# Editing a minibinder against CDP-paratose 2-epimerase

The target is bacterial CDP-paratose 2-epimerase.

Target sequence: MKPHILETTTIIKRPLSEVFDFFSKAENLNLLTPPELEFTITTHLPINMKPGTLIDYRIKLNGIPFNWKTEICVWNPPHQFVDQQLKGPYVRWHHTHSFKEVNGITEMTDRVEFLSPGWILEPLINALFVGKKVKQIFEYREEQLKKIFA

Starting binder: SLEELGEELKDEFEEMEEKGQEFAGDIKDYVKEAIENGDFVLAIYLAFAYIYSSDLSEEDEEELKELARKIAEEILAQ

Computed backbone of the complex, before any changes:
């Protein structure tokens, strides 16, 4: 089954180092997540970000709480980091965060490869319950980044 | 039938909870509600999401997967 891909680019009128520093602090992820998801990092903060770092969360999807464990599998400051699900409510979740500076402005790209549970019904489940929610999460994230770095 | 398979799925979740399985503790209730409402696609989504987010024994995991697969096949046969 081929995963679905969501890719968004956010323009942030701040220097690359400032933007990457914000993302390097796991506690800042709560600021970017829609409140109804009740996103909570359960790993003790602060977290030392490096390849192999594990982060545990609790998140509500459609009112249902799930535990979610991810691993930082790439940490390449100030240009990129990647996290992937080890255990949680998806079959696949692989999220690449890329940063570059263009004319003094940071261009941040989120690329998420994801696959819903559902076996042979996955495309229908994605269309009905998962894909729109993932899109809405990253739309909210873009809005919050613009406010934080306004 | 989807109704018979749905009842089996509800029974499996109840048995697992009785044995002290502790995950998204409300997932059983959401799966039961989906089945009772005839929302079998939602029920399958929740069952598989539970499987991937839980620490089930191999036996319990395979039982849930097999039942969820039967329901999925029956949905497509409609």
């Amino acid at each position: 089954m081929k995963p679905h891909i969501l890719e968004t680019t956010t323009i942030i009128k701040r220097p690359l180092s400032e933007v990457f520093d914000f993302f390097s602090k796991a506690e800042n992820l709560n600021l970017l997540t829609p409140p109804e998801l009740e996103f909570t990092i359960t790993t003790h903060l602060p977290i030392n970000m490096k390849p192999g770092t594990l982060i545990d969360y609790r998140i509500k999807l459609n009112g249902i709480p799930f535990n979610w464990k991810t691993e930082i599998c790439v940490w390449n400051p100030p240009h990129q980091f990647v996290d992937q699900q080890l255990k949680g409510p998806y079959v696949r979740w692989h999220h690449t965060h890329s940063f570059k500076e263009v004319n003094g402005i940071t261009e941040m790209t989120d690329r998420v490869e994801f696959l819903s549970p559902g076996w042979i019904l996955e495309p229908l489940i994605n269309a009905l319950f998962v894909g729109k929610k993932v899109k809405q999460i990253f739309e909210y994230r873009e809005e919050q980044l613009k406010k934080i770095f306004a | 039938s989807l109704e018979e398979l749905g009842e089996e799925l509800k029974d499996e979740f109840e048995e697992m909870e009785e044995k002290g399985q502790e995950f998204a503790g409300d997932i059983k209730d959401y799966v039961k509600e989906a089945i009772e409402n005839g929302d079998f696609v939602l029920a399958i989504y929740l069952a598989f999401a539970y499987i991937y987010s839980s620490d089930l024994s191999e036996e319990d995991e395979e039982e849930l997967k097999e039942l969820a697969r039967k329901i999925a096949e029956e949905i497509l046969a409609q």

Every structure and change in binding described here is computed rather than measured.

## Mutant 1: tyrosine 30 to lysine, arginine 69 to glutamine

The prediction is that changing tyrosine 30 to lysine and arginine 69 to glutamine strengthens binding over the starting design. Binder position 30, in helix 2, touches target Ile64 before and after, and position 69, in helix 4, stays against target Trp119. The unchanged partners do not explain the gain, and neither edit can be credited alone. This mutant becomes the incumbent, the best design so far and the base for further edits.

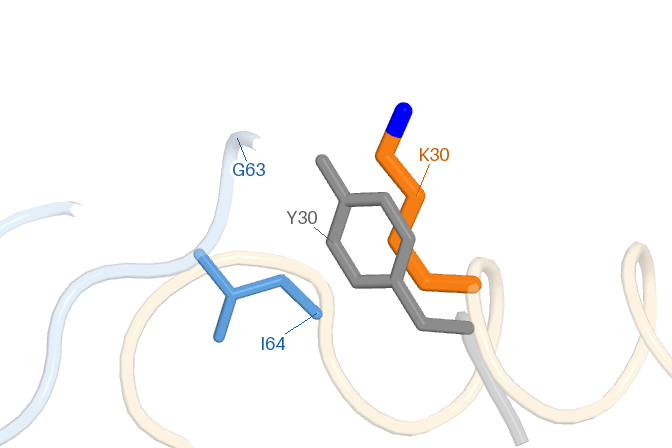
Tyrosine 30 to lysine beside target Gly63 and Ile64, with the old side chain gray, the new one orange and target residues blue. Only one of the repeated predictions is pictured each time, with dashes for its possible hydrogen bonds; only those that persist from model to model count as bonds in the text.

## Mutant 2: isoleucine 35 to valine

Judged against the incumbent, isoleucine 35 to valine confers improved predicted binding. The edit trims a carbon from a branched side chain in helix 2. Neither version makes lasting contact with the target, so the benefit may be indirect, perhaps through how the binder's helices settle together. Val35 is carried forward.

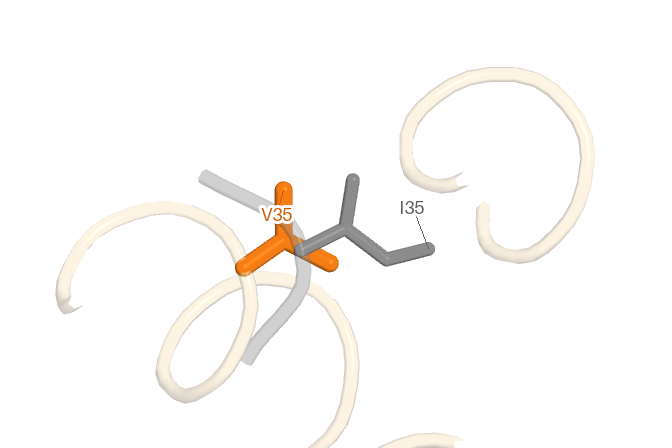
Isoleucine 35 to valine, with no target residue close enough to draw.

## Mutant 3: glutamine 69 to glutamate

Given glutamine 69 to glutamate, the mutant is expected to fall far short of the incumbent in binding. Both side chains lie against target Trp119, but elsewhere binder Ala49 loses touch with target Pro89. Glutamate has nearly the shape of glutamine, which points to charge as the cause: a carboxylate is costly to shield from water and may sit poorly by an electron-rich indole ring. Gln69 stays.

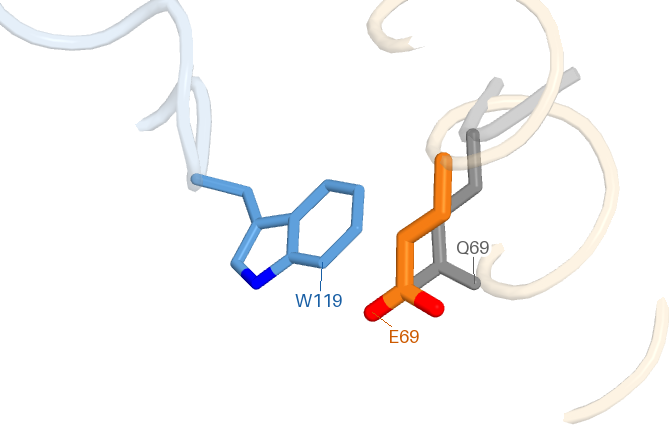
Glutamine 69 to glutamate beside target Trp119.

## Mutant 4: tyrosine 52 to phenylalanine

Applied to the incumbent, tyrosine 52 to phenylalanine is predicted to be roughly binding-neutral. Either ring reaches from helix 3 to target Val91 and Pro117, suggesting that the hydroxyl is dispensable. The mutant also forms a hydrogen bond between the backbones of binder Phe52 and target Gly88, with no evident net benefit. Tyr52 is retained.

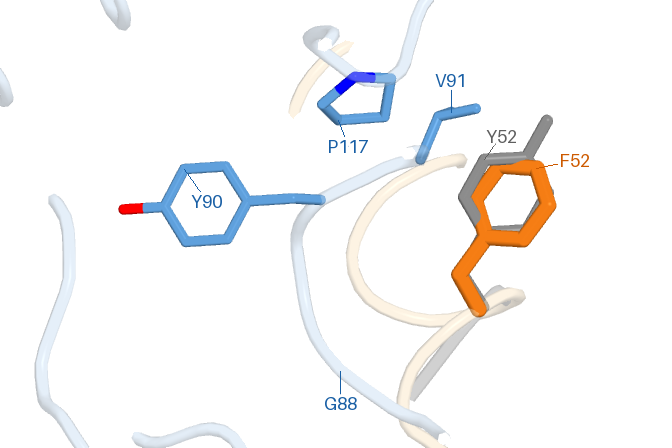
Tyrosine 52 to phenylalanine with target Gly88, Tyr90, Val91 and Pro117.

## Mutant 5: aspartate 26 to glutamate, leucine 42 to phenylalanine

Here is what aspartate 26 to glutamate and leucine 42 to phenylalanine do together: they keep modelled affinity about the same. The longer acid in helix 2 still meets target Pro65. In helix 3, Phe42 keeps leucine's contact with target Phe129 and reaches target Asn62, while binder Val41 picks up target Ile125. Added contacts need not add predicted affinity, and neither edit is kept.

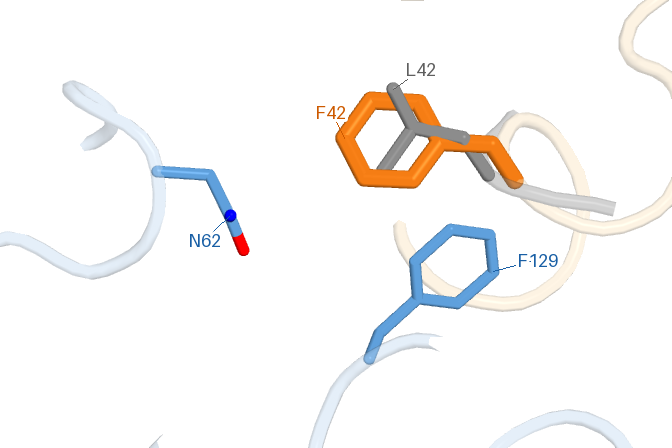
Leucine 42 to phenylalanine beside target Asn62 and Phe129.

## Mutant 6: leucine 46 to arginine, glutamine 69 to valine

Against the incumbent, leucine 46 to arginine with glutamine 69 to valine loses on predicted binding. Position 46, in helix 3, still touches target Ile64, position 69 still touches target Trp119, and binder Lys30 gains target Gly63. Arginine brings a charge to a nonpolar surface, while valine removes an amide and is less suited to a helix. Either could be responsible, and both are dropped.

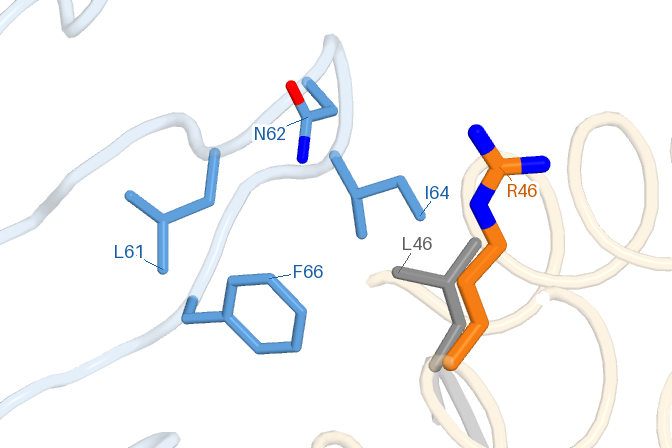
Leucine 46 to arginine with target Leu61, Asn62, Ile64 and Phe66.

## Mutant 7: aspartate 26 to serine, tyrosine 45 to tryptophan

The expectation is that aspartate 26 to serine with tyrosine 45 to tryptophan greatly weakens binding. In the incumbent, Asp26 meets target Pro65, and Tyr45 of helix 3 nestles among target Pro117, Ile125, Phe129 and Val130. The mutant cannot be placed reliably on the target, so its contacts are unknown. Tryptophan may be too bulky for this site, but the serine could also contribute. The incumbent stands.

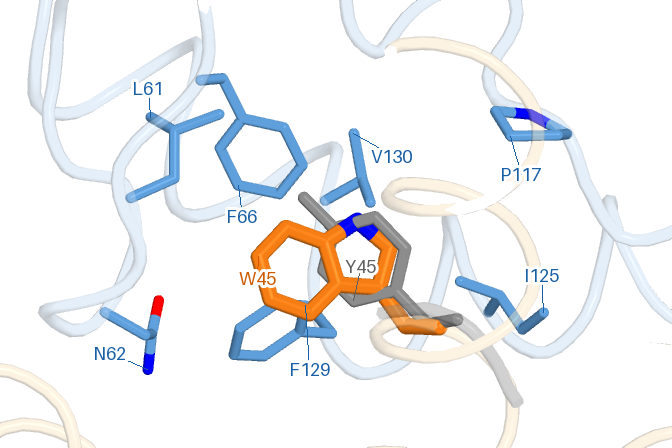
Tyrosine 45 to tryptophan with target residues including Pro117, Ile125, Phe129 and Val130.

## Mutant 8: isoleucine 44 to valine

Compared with the incumbent, isoleucine 44 to valine confers improved computed binding. Ile44, in helix 3, touches target Leu121 and Ile125, whereas valine reaches only Leu121. Losing a contact does not itself explain a gain, though the smaller hydrophobic group may let the neighbouring surfaces fit with less crowding. Val44 joins the incumbent.

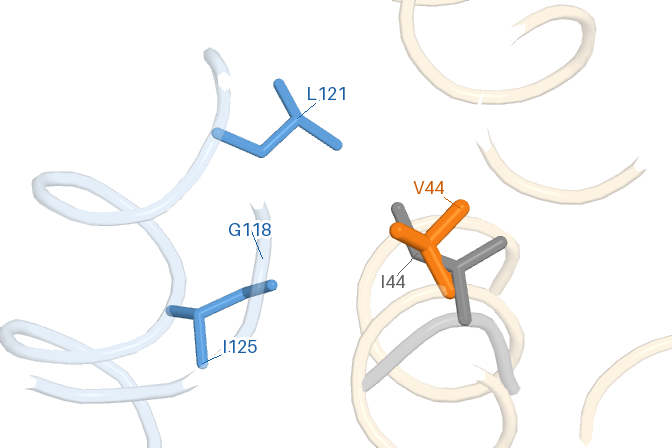
Isoleucine 44 to valine with target Gly118, Leu121 and Ile125.

## Mutant 9: glutamate 73 to arginine

With glutamate 73 to arginine, the mutant is expected to roughly equal the incumbent in binding. This helix 4 position rests against target Trp119 with either charge. The contact may depend mostly on the methylene groups that both side chains offer, leaving their charged tips in water. Glu73 stays.

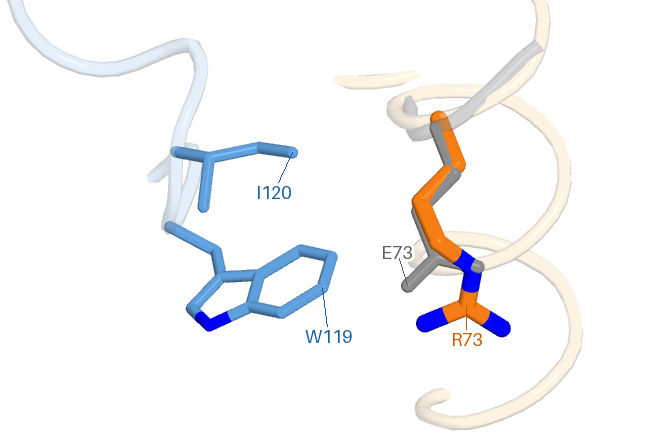
Glutamate 73 to arginine beside target Trp119 and Ile120.

## Mutant 10: lysine 70 to glutamate

Made on the incumbent, lysine 70 to glutamate is about neutral for predicted binding. Neither residue at this helix 4 position engages the target consistently, which probably explains why reversing the charge is tolerated. Binder Phe23 loses its contact with target Asn67 at no apparent cost. The edit is not adopted.

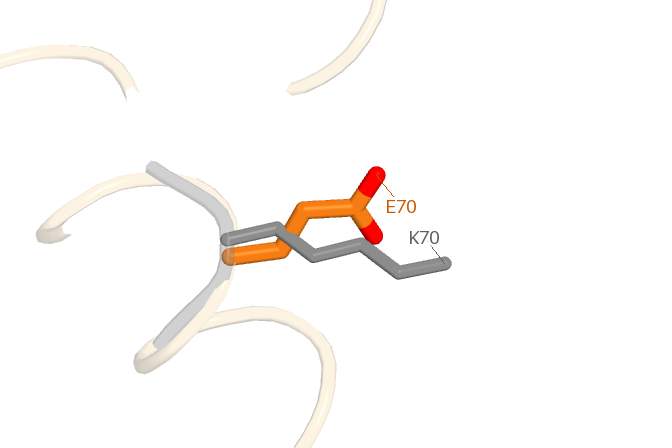
Lysine 70 to glutamate, with no target residue near enough to show.

## Mutant 11: alanine 49 to glutamate

Here is what alanine 49 to glutamate does to this binder: it sharply lowers predicted affinity. Alanine, in helix 3, sits against target Phe66, and glutamate extends to target Pro89 and Pro117 as well. Elsewhere, binder Glu22 loses its hydrogen bond to target Asn67, and binder Phe23 parts from target Arg58 and Pro65. A larger, charged group among nonpolar rings plausibly sheds water without compensation and shifts the binder. Ala49 is retained.

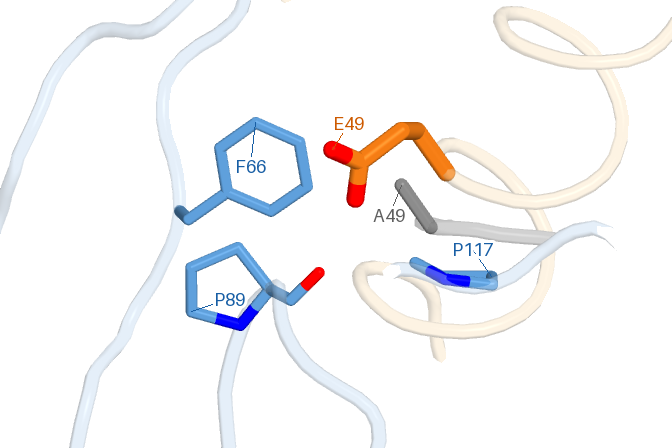
Alanine 49 to glutamate with target Phe66, Pro89 and Pro117.

## Mutant 12: tyrosine 45 to aspartate, phenylalanine 48 to tyrosine

Against the incumbent, tyrosine 45 to aspartate with phenylalanine 48 to tyrosine is predicted to lose heavily on binding. Asp45 keeps target Ile125 but gives up Pro117, Phe129 and Val130. One turn along helix 3, Tyr48 covers target Pro117, Gly118 and Trp119 just as phenylalanine does. Replacing a ring with a short acid in a hydrophobic site is the likelier cause, although the edits are not tested separately. Both are discarded.

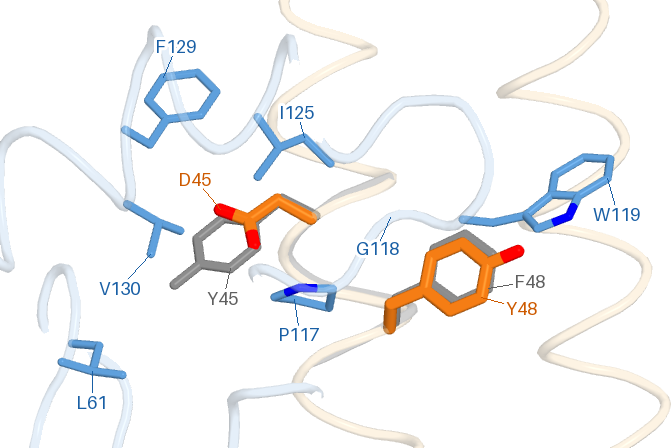
Tyrosine 45 to aspartate and phenylalanine 48 to tyrosine with target residues including Pro117, Trp119, Ile125 and Phe129.

## Mutant 13: methionine 16 to leucine, leucine 42 to phenylalanine

The prediction is that methionine 16 to leucine with leucine 42 to phenylalanine leaves binding essentially unchanged. Position 16, in helix 1, has no persistent target partner in either form. Phe42 again adds target Asn62 to its contact with target Phe129, but binder Tyr45 now loses Phe129, so gain and loss may cancel. Neither edit goes forward.

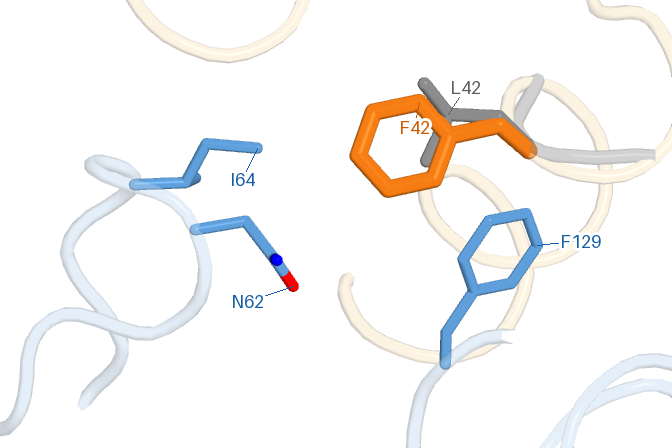
Leucine 42 to phenylalanine with target Asn62, Ile64 and Phe129.

## Mutant 14: leucine 46 to isoleucine

Judged against the incumbent, leucine 46 to isoleucine confers no appreciable change in modelled binding. Both isomers meet target Ile64. Nearby, binder Lys30 gains target Gly63 while binder Ile27 loses target Ile64. The site seems to accept either branching pattern in a hydrophobic side chain of this size. Leu46 stays.

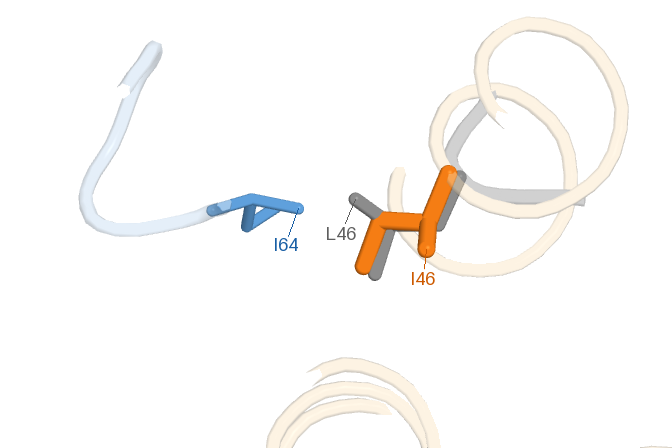
Leucine 46 to isoleucine beside target Ile64.

## Mutant 15: leucine 42 to phenylalanine

Given leucine 42 to phenylalanine alone, the mutant is expected to bind about as well as the incumbent. Leucine touches target Phe129, and the ring also reaches target Asn62 and Ile64, while binder Tyr45 again loses Phe129. The binder's rings may compete for the same surface. This result also suggests that no large benefit of Phe42 is hidden in the earlier pairs. Leu42 is retained.

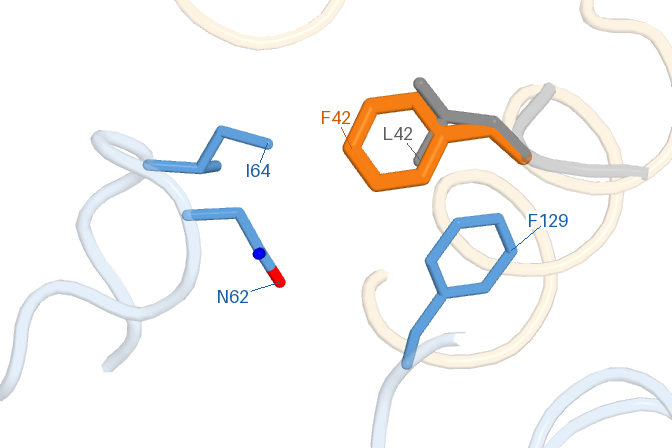
Leucine 42 to phenylalanine beside target Asn62, Ile64 and Phe129.

## Mutant 16: glutamine 69 to leucine

Applied to the incumbent, glutamine 69 to leucine strongly disfavors predicted binding. Glutamine lies against target Trp119, but leucine finds no stable partner on the target. Binder Glu22 loses its hydrogen bond to target Asn67, and binder Phe23 leaves target Arg58 and Pro65. New contacts from binder Lys30 to target Gly63, and from binder Val41 to target Ile125 and Leu128, do not compensate. Such scattered changes suggest that the whole binder shifts. Gln69 stays.

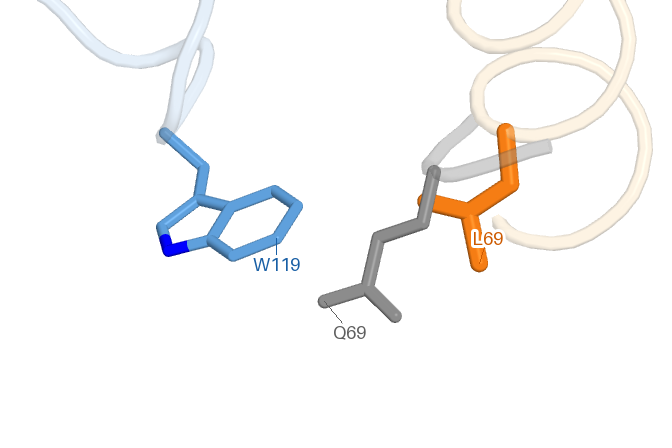
Glutamine 69 to leucine beside target Trp119.

## The final design

The best design overall is mutant 8, which carries tyrosine 30 to lysine, isoleucine 35 to valine, isoleucine 44 to valine and arginine 69 to glutamine. It is predicted to bind far better than the start, and its interface is modelled with confidence.

Final binder: SLEELGEELKDEFEEMEEKGQEFAGDIKDKVKEAVENGDFVLAVYLAFAYIYSSDLSEEDEEELKELAQKIAEEILAQ

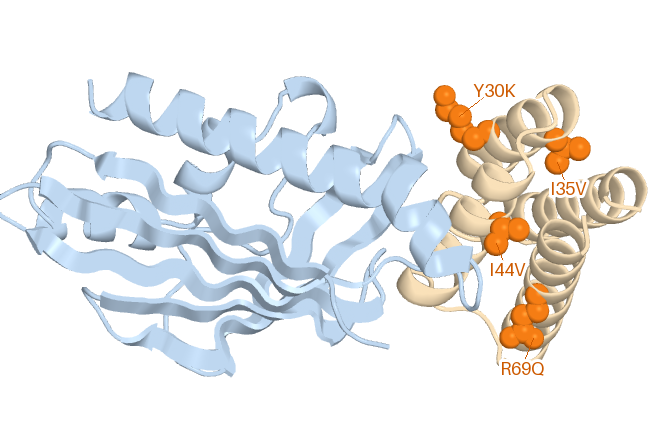
The final complex, with the target pale blue, the binder pale orange and side chains that differ from the start as orange spheres.

## What this target wants from a binder

The predictions favor a largely hydrophobic face on helix 3. Binder Tyr45 sits among target Pro117, Ile125, Phe129 and Val130, binder Phe48 covers target Pro117 to Trp119, and either tyrosine or phenylalanine at 52 meets target Val91 and Pro117. Around these rings, modest nonpolar side chains suffice: alanine at 49, valine at 44, and leucine or isoleucine at 46. Enlarging Leu42 to phenylalanine brings no predicted gain.

On helix 4, binder Ala72, Ile75 and Leu76 cover the target stretch from Trp119 to Leu121. Position 69 favors neutral, polar glutamine beside target Trp119, whereas positions 70 and 73 tolerate either charge.

Elsewhere in the model, binder Phe23 lies along target Arg58 and Pro65 to Asn67, and salt bridges join binder Glu22 to target Arg58 and binder Asp55 to target Lys87, although no edit tests these directly. Binder Val35 is favored without a direct contact, and Lys30 is supported only together with Gln69.

The predictions argue against glutamate at 49 and against glutamate or leucine at 69. Tryptophan or aspartate at 45, arginine at 46 and valine at 69 are also suspect, though each appears only alongside another edit. Overall, matching size and polarity to the local surface does more for predicted binding than simply adding contacts.